Mutations in a nanobody designed against an Acetobacter ABM domain-containing protein

The binder covered a largely nonpolar surface of the Acetobacter ABM domain-containing protein, formed by a helical stretch, the following loop and a strand near the C-terminus. All structures and outcomes described here were computed, and none was tested experimentally.

Target sequence: MSKIEVVAIVKVKPGKEAEAAAAMKACVEPSRAESTNHGYTPHRDLDNPDTLIFIERWDSREALQAHMETPHFRKMAAILEPLLAAPLSVHILQPL

Starting nanobody sequence: EVQLVESGGGLVQAGGSLRLSCVASGIPFNSLTMAWYRQPPGNERDWVATILFSNTFYADSVKGRFTVSRDNAKNTLYLQMNSLEPEDTATYYCWDNHYDIWGQGTLVTVSS

Predicted structure:
Amino acid sequence: MSKIEVVAIVKVKPGKEAEAAAAMKACVEPSRAESTNHGYTPHRDLDNPDTLIFIERWDSREALQAHMETPHFRKMAAILEPLLAAPLSVHILQPL
Amino acid sequence: EVQLVESGGGLVQAGGSLRLSCVASGIPFNSLTMAWYRQPPGNERDWVATILFSNTFYADSVKGRFTVSRDNAKNTLYLQMNSLEPEDTATYYCWDNHYDIWGQGTLVTVSS
Repeated sequence: MSKIEVVAIVKVKPGKEAEAAAAMKACVEPSRAESTNHGYTPHRDLDNPDTLIFIERWDSREALQAHMETPHFRKMAAILEPLLAAPLSVHILQPL
Repeated sequence: EVQLVESGGGLVQAGGSLRLSCVASGIPFNSLTMAWYRQPPGNERDWVATILFSNTFYADSVKGRFTVSRDNAKNTLYLQMNSLEPEDTATYYCWDNHYDIWGQGTLVTVSS
């Protein structure tokens, strides 16, 4: 079973990037503690200050789905929701 | 062929309710993310609501009034719109993230 890589793009309202980043950072340790996780790191887009990006690695699509049902993900999602300028964009990837 | 078809639009008085449907065909309806957008007359298309697995997200202007949901057995995405305001008048579009496709839209007109 091939592991998957995930890019999650979080575009926020102007001036909300610090608040969004704090919520995303708070989700890191609990997400990395999930047995199916092999990488979970928030990033800032250096050219677009309102764009934040998770780069993640999971065992499977099903593992990603289970992650998005955890209390720590749901807590982060609730904080991010009023900060979003656009829908969350999630890309599930395999190497070419 | 993958298609999304919206329905349920119409004329409604302010304060009223409508339920929009988006039926998907040619898609395995286990898609991660689907969304509703709307385009008010003469304006750009605005995001309304997103469903990502079991998580829902709403634009500020509709939060508390609109509910997005889906029924995987029927391959259908829904938008329940309550407490409608004239500012909600728009063509409503369904969008699927995986295929990056749009429906044809369904018109909602809210009269005062």

Residues are numbered sequentially along each chain, without an antibody numbering scheme. In the starting model, CDR2 lay along target residues Q65 to V90, while CDR1 and CDR3 reached the strand at I92 and V90. Binder framework residues Y37 and W47 met target P87, and D60 and K63 formed salt bridges with target K13 and E81. Each mutant was built on the running best, initially the starting design, and all mutations were in the binder.

Mutant 1. F53M/T56I changed CDR2, where F53 rested against target Q65 and M68 and T56 only grazed E81. Relative to the running best, the pair was predicted to be detrimental to binding and was dropped. The mutant could not be placed reliably on the target, leaving the contribution of each mutation unknown.

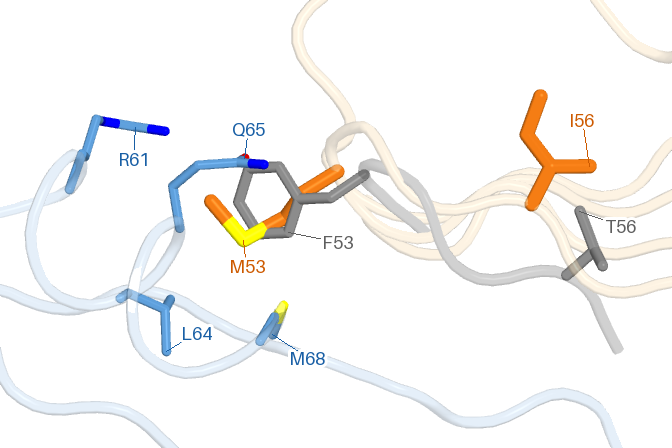
F53M/T56I with target R61, L64, Q65 and M68, showing old side chains in gray, new ones in orange and target residues in blue. Here and below, any dashes link polar atoms that lie close in one sampled model; a bond that most other predictions lack is treated as absent in the text.

Mutant 2. F57T replaced a CDR2 ring that lay among target A77, E81, L84 and L88. The prediction was impaired binding, and the mutation was discarded. No dependable complex emerged; a small, polar threonine probably covered too little of this mostly hydrophobic patch.

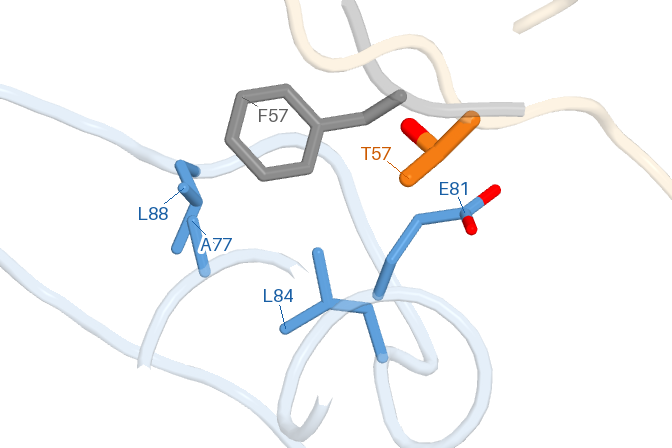
F57T with target A77, E81, L84 and L88.

Mutant 3. F57L put an aliphatic side chain in place of the same ring, beside target A77, E81, L84 and L88. Computationally, this binder compared unfavorably with the running best and was not kept. Its placement was uncertain, suggesting that in this background a smaller hydrophobic group could not stand in for phenylalanine.

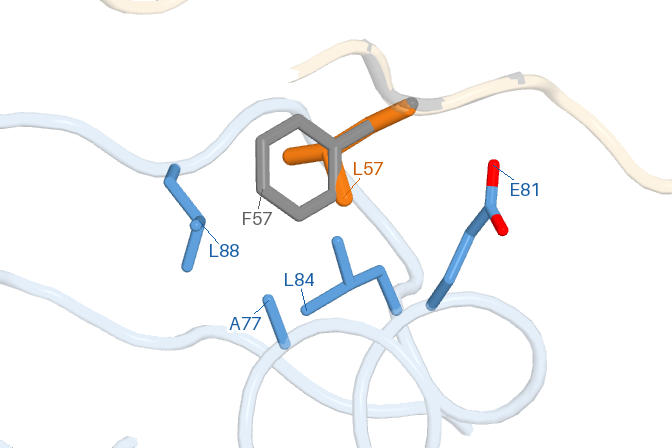
F57L, overlaid on the earlier design's pose, with target A77, E81, L84 and L88.

Mutant 4. S54E/Y58H altered two CDR2 residues: S54 hydrogen-bonded to target R74, and the backbone of Y58 to E81. The variant ranked lower than the running best for predicted binding and was set aside. Without a trustworthy binding mode, neither mutation could be singled out.

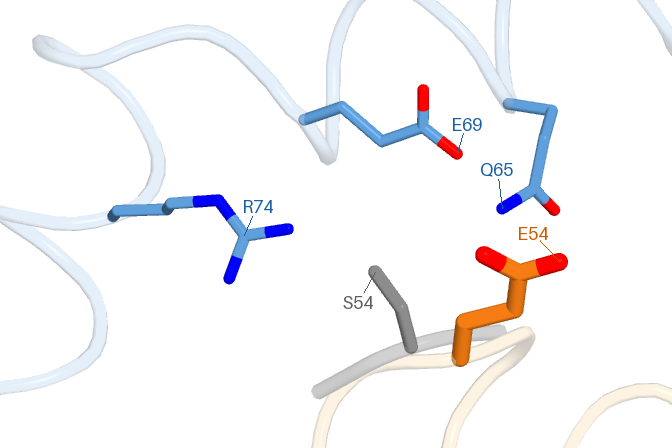
S54E with target Q65, E69 and R74.

Mutant 5. S54R/F57L replaced the serine bonded to target R74 and the ring contacting A77, E81, L84 and L88. With both in place, predicted binding fell, and the starting design was retained. The orientation was again unresolved. F57L alone had already been unfavorable, so little could be inferred about the arginine.

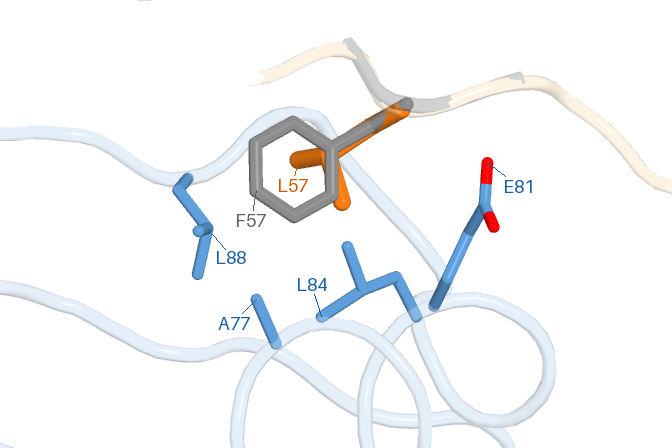
F57L, overlaid on the earlier design's pose, with target A77, E81, L84 and L88.

Mutant 6. F53M/F57D/Y58F changed the rings beside target Q65 and M68 and beside L84 and L88, along with the residue whose backbone bonded to E81. The combination was likely detrimental to binding, according to the prediction, and was rejected. No reliable structure resulted. An aspartate near leucines and acidic E81 was one plausible cause, though it was not isolated.

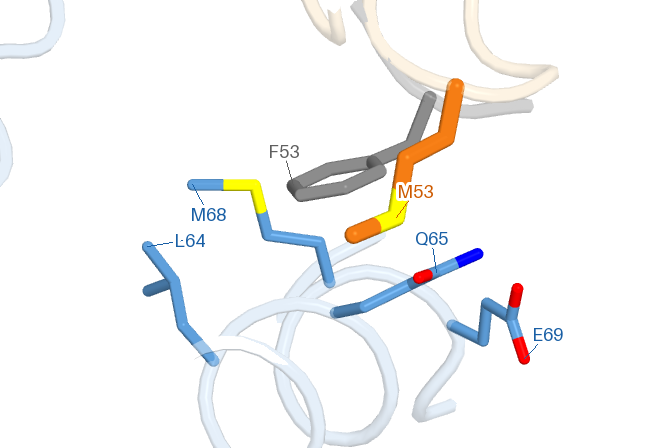
F53M, overlaid on the earlier design's pose, with target L64, Q65, M68 and E69.

Mutant 7. F57H/Y58L replaced the ring in the target's A77/E81/L84/L88 patch and its neighbor, whose backbone bonded to E81. Modelled binding was impaired, and the pair was dropped. The binder had no well-defined position. Histidine may have been too polar for the patch, but Y58L could also have contributed.

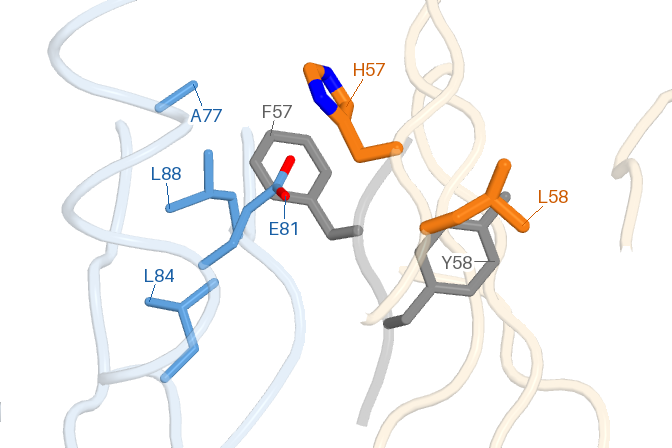
F57H/Y58L with target A77, E81, L84 and L88.

Mutant 8. L32I/T33V changed CDR1, where L32 contacted target I92 and T33 brushed L88. Computationally, this binder compared favorably with the running best and replaced it. I32 kept the I92 contact and reached R61, while V33 settled against V90. Exchanging the threonine hydroxyl for a methyl plausibly suited the nonpolar strand, although the two mutations were not separated.

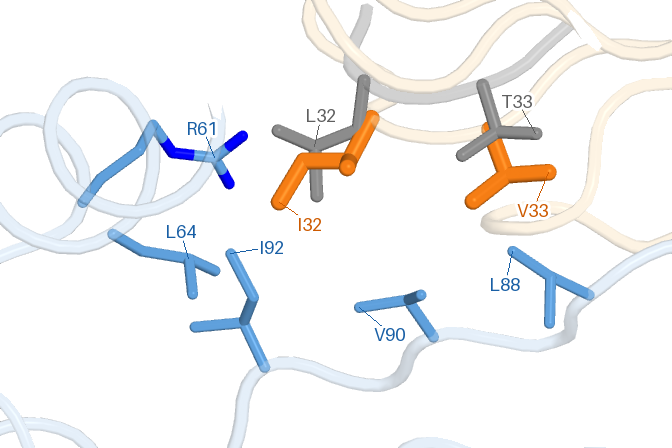
L32I/T33V with target R61, L64, L88, V90 and I92.

Mutant 9. F53Y/Y58F added a hydroxyl to F53, now against target L64, Q65 and M68, and removed one from Y58, whose backbone bonded to E81. The variant ranked about equally with the running best for predicted binding and was not adopted. Y53 retained Q65 and M68 but lost L64, and the backbone of binder N30 lost its hydrogen bond to R61. F58 preserved the E81 bond, as expected for a main-chain interaction.

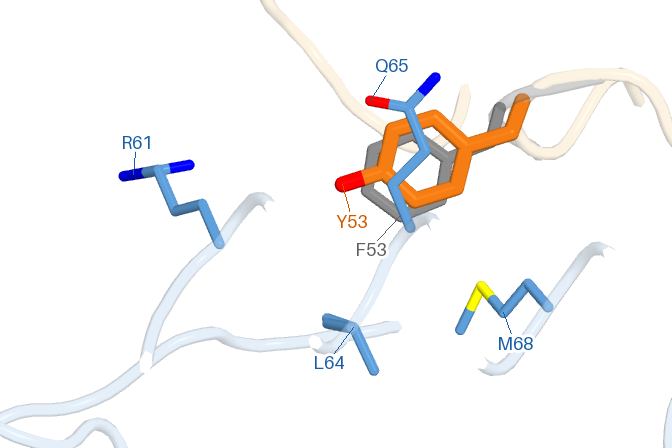
F53Y with target R61, L64, Q65 and M68.

Mutant 10. L52V/S54Y/F57H altered the CDR2 residues touching target M68, R74 and the A77/E81/L84/L88 patch, respectively. Predicted binding fell sharply, and the mutant was discarded. No credible complex was obtained. Reduced hydrophobic coverage at 52 and 57 was a possible cause, inseparable from the added bulk at 54.

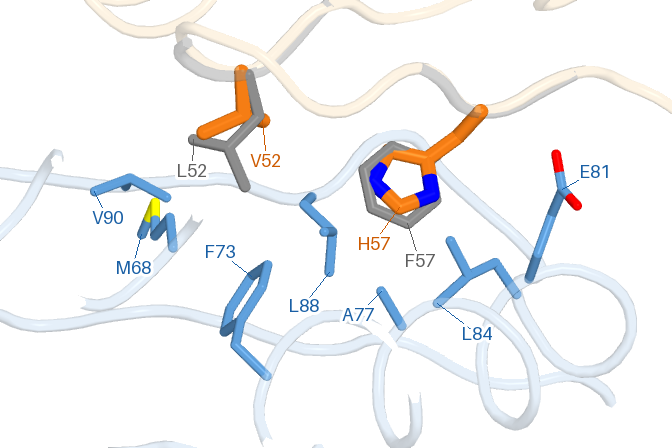
F57H and L52V, overlaid on the earlier design's pose, with target M68, F73, A77, E81, L84, L88 and V90.

Mutant 11. T50V changed a CDR2 residue that lay against target P87. The mutation was predicted to benefit binding and joined the running best. V50 made the same contact. Valine has nearly the shape of threonine, so the gain probably came from presenting a wholly nonpolar surface to the proline ring.

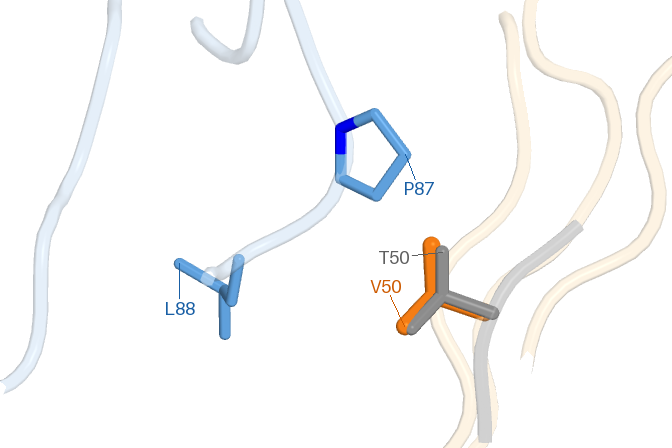
T50V with target P87 and L88.

Mutant 12. S54R/N55L/F57L remodelled CDR2. S54 had bonded to target R74, N55 had bonded to the M68 backbone and touched F73, and F57 had contacted A77, E81, L84 and L88. The prediction was improved binding, and all three mutations were carried forward. R54 formed a salt bridge with E69, L55 lay against F73 and A77, L57 kept E81 and L88, and binder L52 gained V90. S54R/F57L had been unfavorable in mutant 5, so L55 may have compensated for the smaller residue 57. However, the background had also acquired L32I/T33V/T50V, so N55L could not be credited alone.

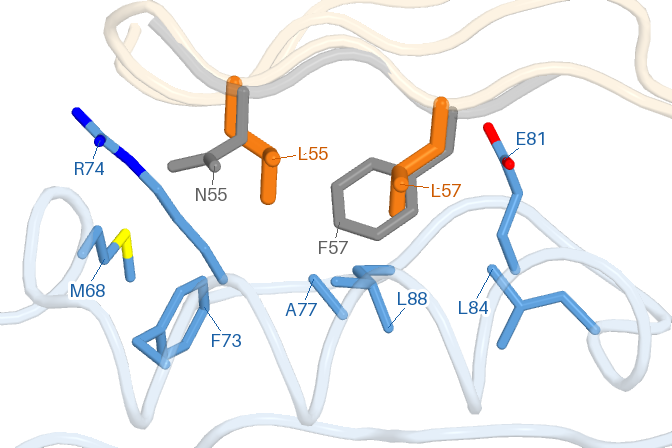
F57L and N55L with target M68, F73, R74, A77, E81, L84 and L88.

Mutant 13. V50Y/N97Q enlarged the valine on target P87 and the CDR3 asparagine that hydrogen-bonded to S89 and the V90 backbone. Computationally, this binder compared very unfavorably with the running best and was rejected. Y50 touched P87 and L88 and bonded to the L88 backbone, while Q97 kept only the V90 bond. Binder A35 and W47 lost contact with P87 and A86, respectively, suggesting that the tyrosine crowded the target loop away from the framework, though its effect was not isolated.

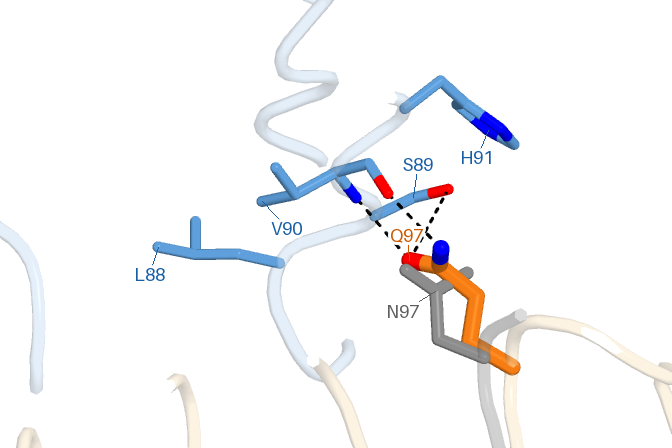
N97Q with target L88, S89, V90 and H91.

Mutant 14. N97P replaced the same asparagine, bonded to target S89 and the V90 backbone. The variant ranked below the running best for predicted binding and was dropped. P97 made no persistent target contact, probably because proline has neither a polar side chain nor a backbone NH to offer the strand.

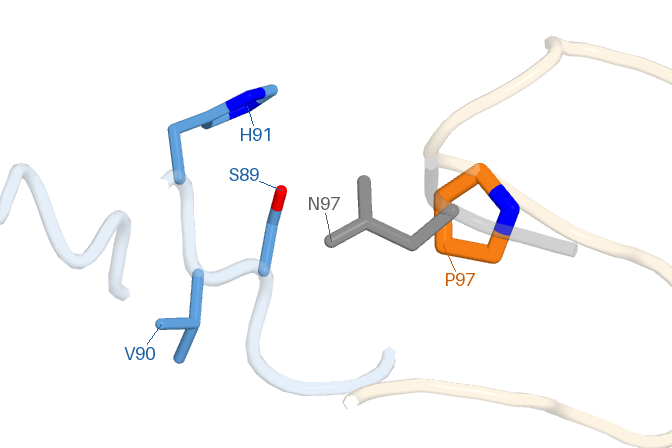
N97P with target S89, V90 and H91.

Mutant 15. L52I/N97E changed the leucine against target M68 and V90 and the asparagine bonded to S89 and V90. With the pair in place, predicted binding rose, giving a new running best. I52 added a contact with L88, and E97 kept both hydrogen bonds while lying against S89 and H91. Binder L55 gained M68, whereas A35 lost P87. Either mutation may have helped by covering more of the target.

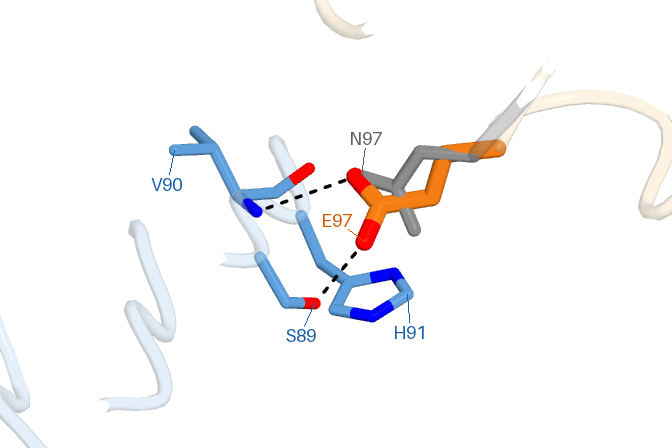
N97E with target S89, V90 and H91.

Mutant 16. F53L/L57P replaced the ring now spanning target R61, L64, Q65 and M68 and the leucine against E81 and L88. The pair was predicted to be strongly detrimental to binding and was not kept. The complex could not be modelled with confidence. Leucine may have covered too little of the helix, or proline may have distorted the binder backbone.

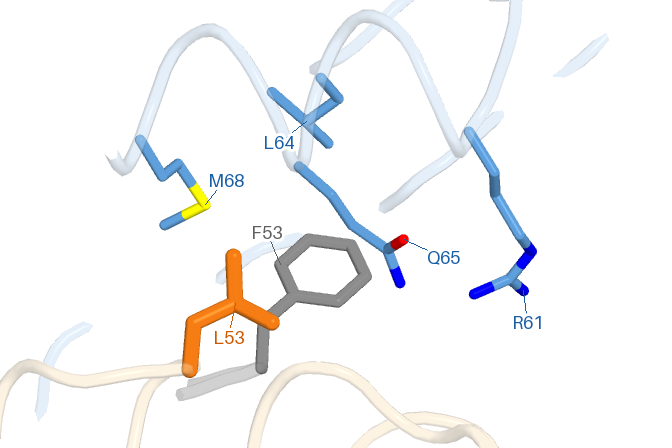
F53L with target R61, L64, Q65 and M68.

Mutant 17. F53N/L57V shrank the same residues, which faced target R61, L64, Q65 and M68, and E81 and L88, respectively. Modelled binding was greatly impaired, and the mutant was discarded. No convincing arrangement was found, plausibly because both positions lost nonpolar surface.

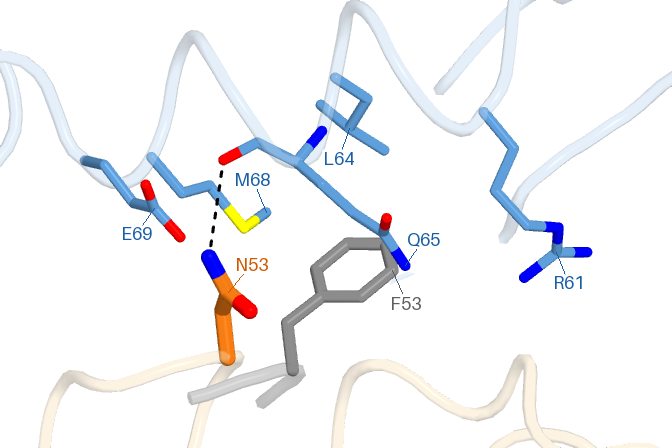
F53N with target R61, L64, Q65, M68 and E69.

The best design overall was mutant 15, carrying L32I/T33V/T50V/L52I/S54R/N55L/F57L/N97E. Its interface was modelled with confidence, and its predicted binding was far better than that of the starting design.

Final sequence: EVQLVESGGGLVQAGGSLRLSCVASGIPFNSIVMAWYRQPPGNERDWVAVIIFRLTLYADSVKGRFTVSRDNAKNTLYLQMNSLEPEDTATYYCWDEHYDIWGQGTLVTVSS

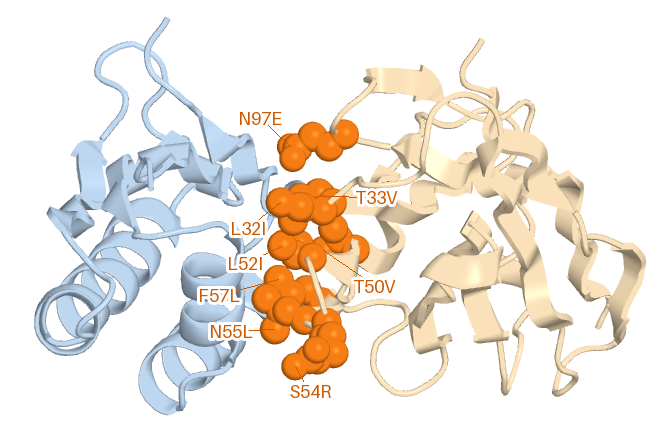
The final complex, with the target in pale blue, the binder in pale orange and side chains that differ from the start as orange spheres.

The predictions favored a hydrophobic center: valine at binder position 50 against target P87, beside framework Y37 and W47, and aliphatic residues at 32, 33, 52 and 55 covering target I92, V90, L88, M68 and F73. An aromatic ring at 53 suited the helix around Q65 and M68; every mutant lacking one fared worse, although each carried other mutations. Position 57 called for a sizeable hydrophobic side chain near L88, with leucine favored only alongside R54 and L55 in the later background.

Around this center, the favored design paired binder R54 with target E69, D60 with K13, and K63 and the backbone of residue 58 with E81, while E97 hydrogen-bonded to S89 and V90. The predictions argued against small or polar residues at 57, proline at 97 and, less certainly, a bulky ring at 50.